Student: The target is a DUF59 domain-containing protein from Actinomycetes bacterium.

Target sequence: MNFAERGSLMWNEIESAINSIPDPCSVAAHSPMGLVEMGLLEKLEIDDGGEVTVRLRLTSPTCLQVGYFSHEITERVGVLEGVTSVVVTNDLGLDWTPDMIAPKAAAARHLKLLSMGATR

Starting minibinder sequence: GPPDEFLRKAKVFSPKKRAKFRLLEKIAEKAKKGEVSKSDWLKARDRAKRVVEEFPDASPKEKMALMAMPIFVNYIKMKLYN

Tutor: All structures and outcomes here are predicted rather than measured, so real binding may differ.

Student: What does Lys49Arg/Asn74Tyr/Tyr81Asn do to the binder?

Tutor: This mutant comes out far behind in the prediction. In the starting binder, Lys49 on helix 3 forms a salt bridge with the target's Asp95. On helix 4, Asn74 rests against the target's loop residues Ser60 and Pro61, and Tyr81 against its Thr97 and Pro98. The mutant cannot be placed reliably on the target, so the responsible mutation is unclear. The start remains the parent sequence, the best design so far and the basis for further mutations.

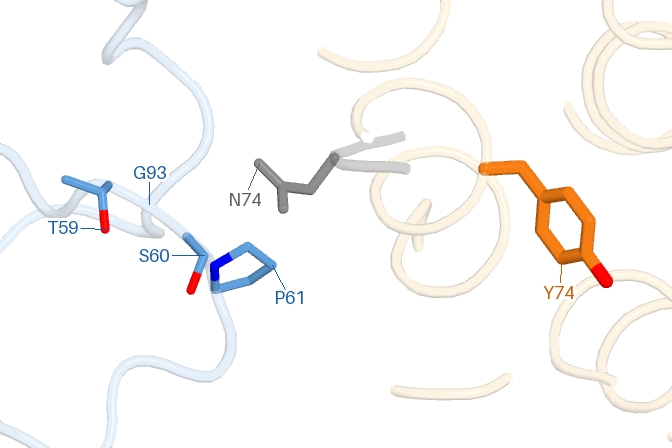
Asn74Tyr is overlaid on the parent's pose, with the old side chain gray, the new one orange, and target residues Thr59, Ser60, Pro61 and Gly93 blue. In every panel, a dashed line is a polar contact in that particular model; only those that persist from model to model count as bonds in the text.

Student: What about Arg45Lys/Pro70Tyr/Asn74Ala?

Tutor: The predicted effect is negative. Like the arginine it replaces on helix 3, Lys45 touches the target's Leu94 and pairs with its Asp95. On helix 4, Tyr70 keeps proline's contacts with target Pro61 and Leu94 and adds Leu92, while Ala74 keeps Pro61 but loses Ser60. Alanine may be too short here, although any of the mutations could be responsible.

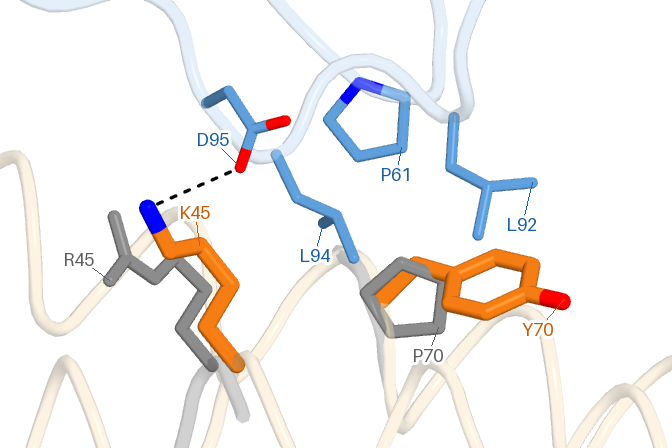
Pro70Tyr and Arg45Lys are shown with target Pro61, Leu92, Leu94 and Asp95.

Student: How does Ile71Met/Asn74Lys/Tyr81Asp fare?

Tutor: It is predicted to be very harmful. The parent's Ile71, on helix 4, lies against target Thr62, so this mutant alters neighboring contacts along the target's Ser60 to Thr62 loop while also removing the ring at binder position 81. No dependable complex emerges to show what the replacements do.

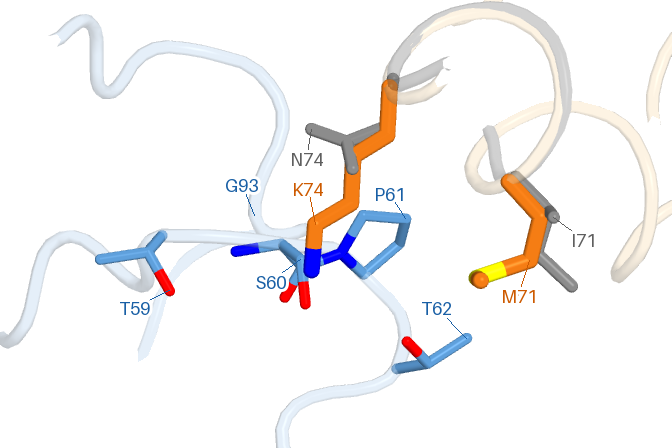
Asn74Lys and Ile71Met are overlaid on the parent's pose near target Ser60, Pro61 and Thr62.

Student: And Ile71Lys/Tyr81Met?

Tutor: That is expected to reduce affinity greatly, and the mutant's placement is uncertain. A charge may be unwelcome where isoleucine meets target Thr62, or flexible methionine may poorly replace a flat ring against target Thr97 and Pro98.

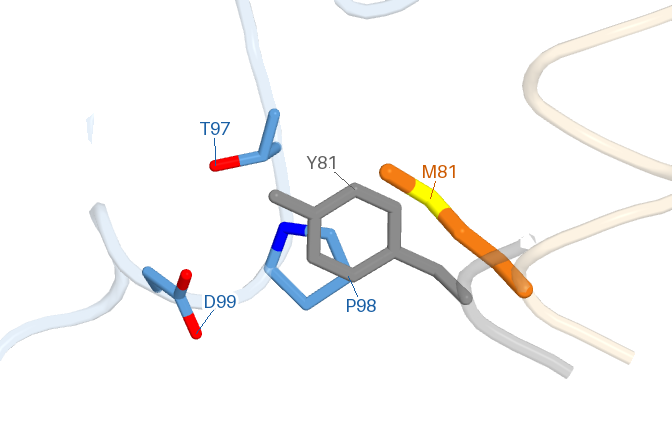
Tyr81Met is shown beside target Thr97, Pro98 and Asp99.

Student: What happens with Pro70Leu/Asn74His?

Tutor: It comes out ahead in the prediction and becomes the parent sequence. Both positions keep their target partners: Pro61 and Leu94 for Leu70, Ser60 and Pro61 for His74. The binder's Val52, on helix 3, also gains contact with target Leu92. Leucine may fill the hydrophobic space better and suit the helix, while histidine offers a compact ring to lie against proline. Their contributions cannot be separated.

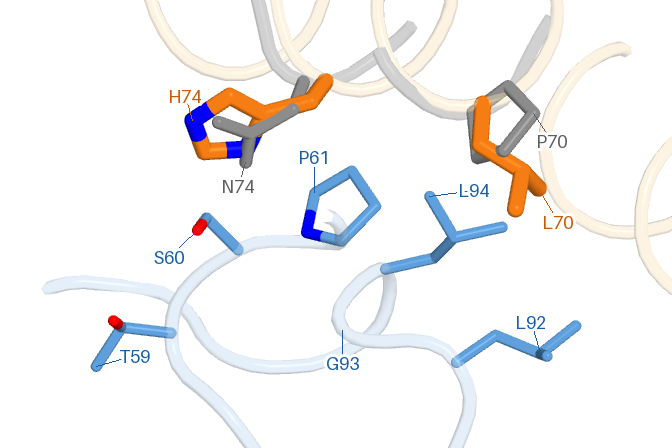
Asn74His and Pro70Leu are shown with target Ser60, Pro61, Leu92 and Leu94.

Student: On that parent, what does Arg18Trp/Glu25Leu/Lys26Arg do?

Tutor: The predicted effect is positive, so these mutations join the parent sequence. All lie on helix 2, and none touches the target consistently before or after. The contacts do not explain the gain, though an effect on the binder's own fold is possible.

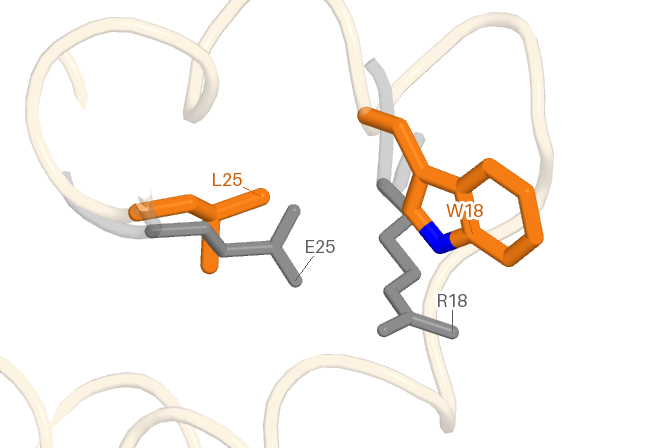
Arg18Trp and Glu25Leu are shown, with no target residue near enough to draw.

Student: How about Met67Arg/Leu70His?

Tutor: This pair is predicted to be harmful and is not kept. Binder position 67, on helix 4, only grazes target Pro61 and Thr62 with either side chain. His70 retains target Pro61 and Leu94 and reaches Leu92, but the binder's Val52 loses Leu92. Like tyrosine earlier, a polar ring may suit this hydrophobic patch poorly despite reaching more of it.

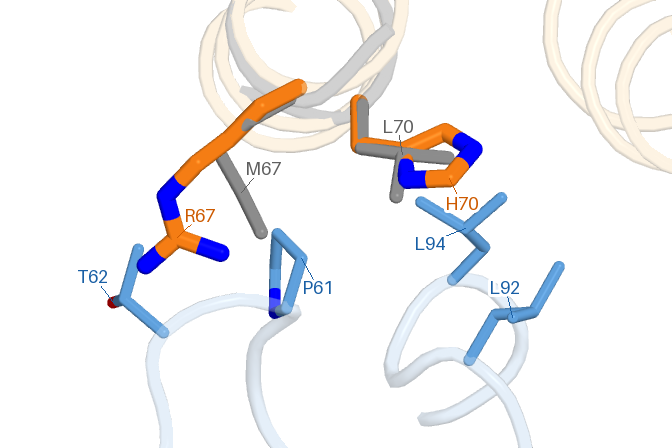
Leu70His and Met67Arg are shown with target Pro61, Thr62, Leu92 and Leu94.

Student: What is predicted for His74Trp/Lys77Ile/Tyr81Gln?

Tutor: It falls far behind the parent, with no trustworthy bound arrangement. The parent's Lys77, on helix 4, donates a hydrogen bond to the backbone of target Trp96, which an isoleucine side chain cannot do. Added bulk at position 74 and loss of the ring at 81 could also matter.

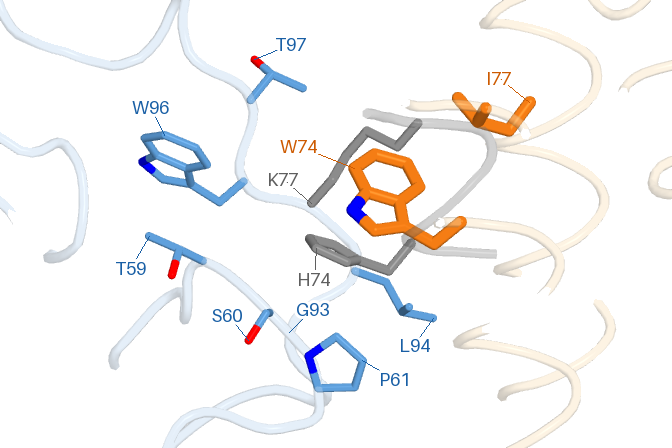
His74Trp and Lys77Ile are overlaid on the parent's pose near target Thr59, Ser60, Pro61 and Trp96.

Student: And Trp41Tyr/Lys77Leu?

Tutor: The predicted effect is strongly negative. In the parent, Trp41 on helix 3 leans on target Thr97. Tyrosine offers a smaller ring, and leucine lacks the amino group that bonds to the target's Trp96 backbone. Either loss is a plausible cause, but the modelled complex is too uncertain to tell.

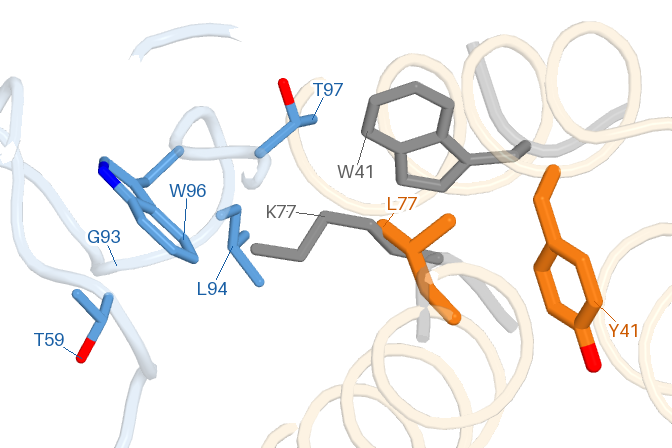
Lys77Leu and Trp41Tyr are shown with target Thr59, Trp96 and Thr97.

Student: Where does His74Arg/Tyr81Phe land?

Tutor: Far behind in the prediction. Arg74 keeps target Ser60 and Pro61 and adds a hydrogen bond to the Thr59 backbone. Phe81 keeps target Thr97 and Pro98 and adds Asp99. These contacts do not account for the drop. Confining a long, charged arginine or losing tyrosine's hydroxyl might carry a cost.

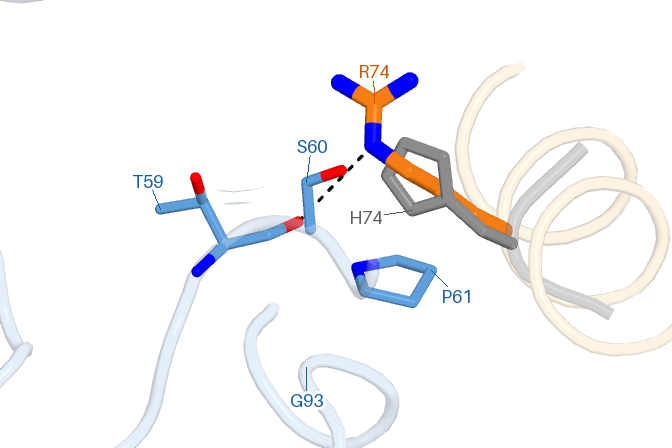
His74Arg is shown beside target Thr59, Ser60, Pro61 and Gly93.

Student: What does Val73Leu/Tyr81Met do?

Tutor: It is expected to reduce affinity sharply. On helix 4, Leu73 touches target Leu94 just as valine does, but Met81 holds only Thr97, giving up Pro98. Although the binder's Leu70 gains target Leu92, its Trp41 leaves Thr97 and its Arg45 fits less closely against Asp95. Both mutants containing Met81 fare badly, suggesting that tyrosine matters, but neither isolates it.

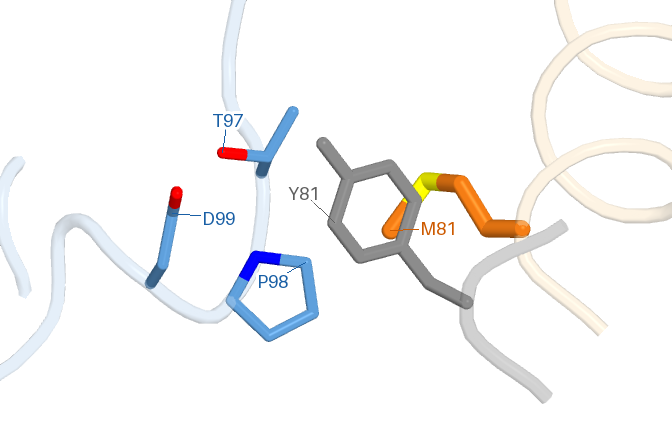
Tyr81Met is shown with target Thr97, Pro98 and Asp99.

Student: What about Arg45Lys/Lys77Gly?

Tutor: This mutant is predicted to be very harmful. Lys45 preserves the salt bridge to target Asp95, though with looser packing. Gly77 has no side chain to reach the target's Trp96 backbone. Elsewhere, binder Lys49 gains target Leu92, while binder Trp41 loses Thr97. The missing hydrogen bond probably contributes, and glycine may also loosen the helix.

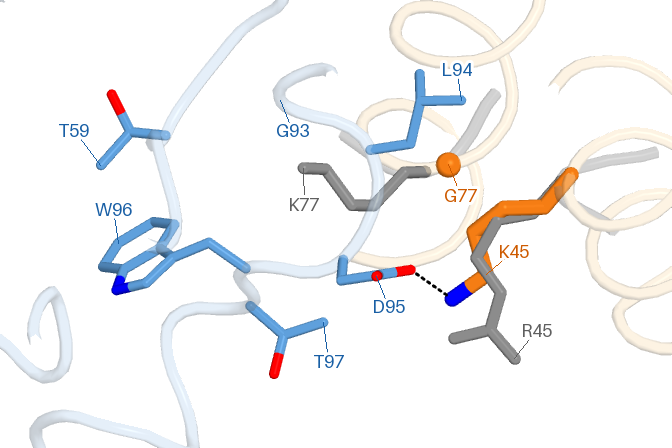
Arg45Lys and Lys77Gly are shown with target Leu94, Asp95, Trp96 and Thr97.

Student: How does Lys77Met/Tyr81Leu compare with the parent?

Tutor: It trails by a wide margin in the prediction. Met77 approaches lysine's length but only brushes target Trp96, without the hydrogen bond, suggesting that the amino group matters. Leu81 keeps target Thr97 but loses Pro98. The binder's Trp41 again leaves Thr97, and its Arg45 loses close packing with target Asp95.

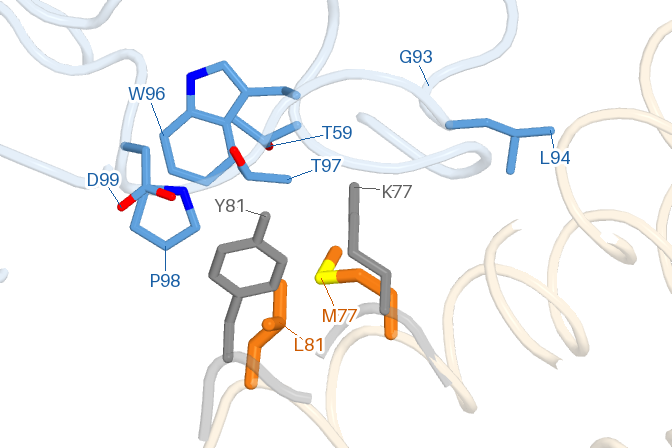
Lys77Met and Tyr81Leu are shown with target Trp96, Thr97, Pro98 and Asp99.

Student: And Arg45Tyr/Val52Leu?

Tutor: A large negative effect is predicted, and the binder has no reliable position on the target. Tyrosine cannot reproduce arginine's salt bridge with target Asp95, and leucine might crowd the spot where valine meets target Leu92.

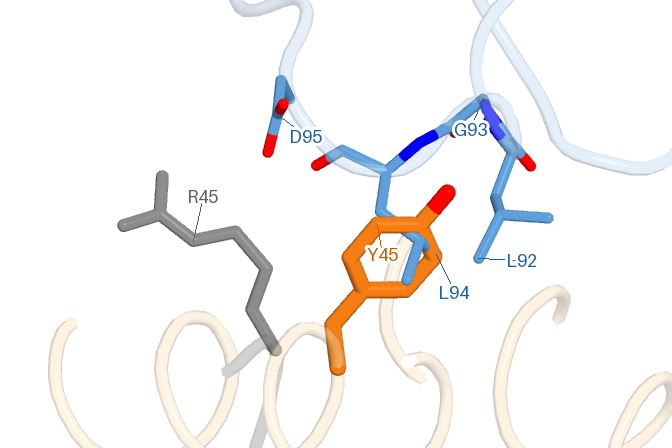
Arg45Tyr is overlaid on the parent's pose near target Leu92, Gly93, Leu94 and Asp95.

Student: What comes of Arg45Ala/Leu70Ile?

Tutor: Affinity is expected to fall steeply. Ala45 loses the salt bridge with target Asp95 and scarcely reaches Leu94. Ile70 keeps leucine's partners, but neighboring Ile71 loses target Thr62. Removing arginine's charge and reach is a likely cause, though isoleucine's branching near the backbone could also disturb the fit.

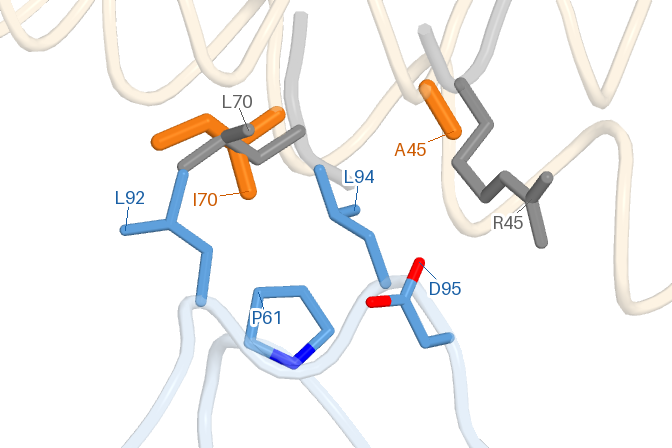
Leu70Ile and Arg45Ala are shown with target Pro61, Leu92, Leu94 and Asp95.

Student: What about Lys17Gln/Phe72Leu?

Tutor: It is predicted to be harmless but no real help, so the parent sequence stays. Neither position 17 on helix 2 nor 72 on helix 4 makes lasting contact with the target, before or after. The binder's Met67 settles against target Pro61 without an evident benefit.

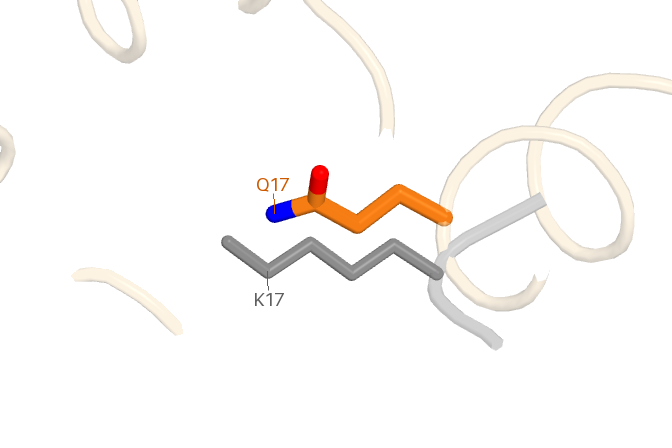
Lys17Gln is shown with the parent overlaid on the mutant's pose and no target residue near enough to draw.

Student: How does Lys17Asn/Met64Arg fare?

Tutor: It is expected to enhance affinity, and both mutations are kept. Position 17 and position 64, on helix 4, lack consistent target contacts with either their old or new side chains, so direct interactions leave this gain unexplained.

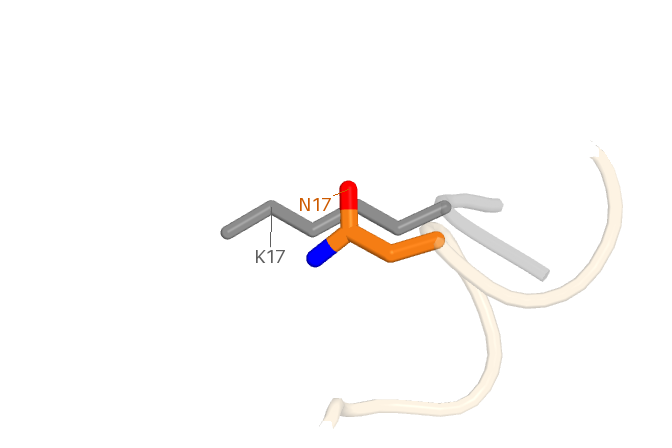
Lys17Asn is shown, with no target residue close enough to include.

Student: Which design is best overall?

Tutor: The one carrying Lys17Asn/Arg18Trp/Glu25Leu/Lys26Arg/Met64Arg/Pro70Leu/Asn74His. It comes out far ahead of the start in the prediction, with a confidently modelled interface.

Final sequence: GPPDEFLRKAKVFSPKNWAKFRLLLRIAEKAKKGEVSKSDWLKARDRAKRVVEEFPDASPKEKRALMAMLIFVHYIKMKLYN

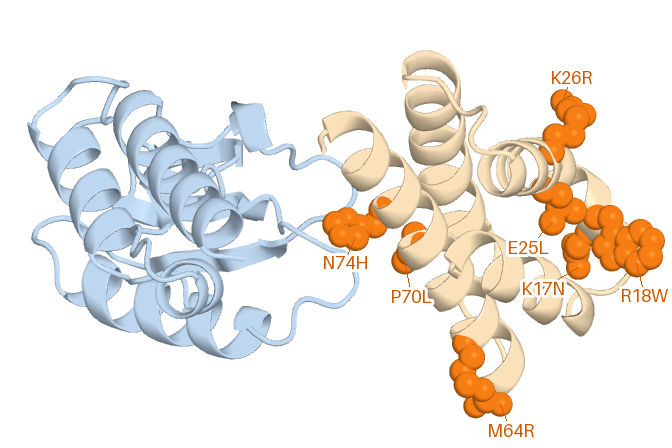
The whole final complex is shown with the target pale blue, the binder pale orange, and side chains that differ from the start as orange spheres.

Student: So what does this target want from a binder?

Tutor: The predictions favor helices 3 and 4 covering the target's loops at Thr59 to Thr62 and Leu92 to Thr97, along with Pro98. Hydrophobic binder residues supply much of the packing: Val52 on Leu92, Met67 on Pro61, Leu70 on Pro61 and Leu94, Ile71 on Thr62, and Val73 on Leu94. Leu70 is favored together with a compact histidine at 74, against target Ser60 and Pro61.

They also favor keeping the binder's positive Arg45 and Lys49 at target Asp95, its Lys77 as a hydrogen bond donor to the Trp96 backbone, and its aromatic Trp41 and Tyr81 on Thr97, with the tyrosine extending over Pro98. Positions outside the interface can help too, for reasons the contacts do not reveal.

The predictions argue against replacing Arg45, Lys77 or Tyr81, even with similar residues, against polar rings at 70, and against alanine, larger rings or long positive side chains at 74. Because the mutations come in groups, each of these preferences is an inference about its position.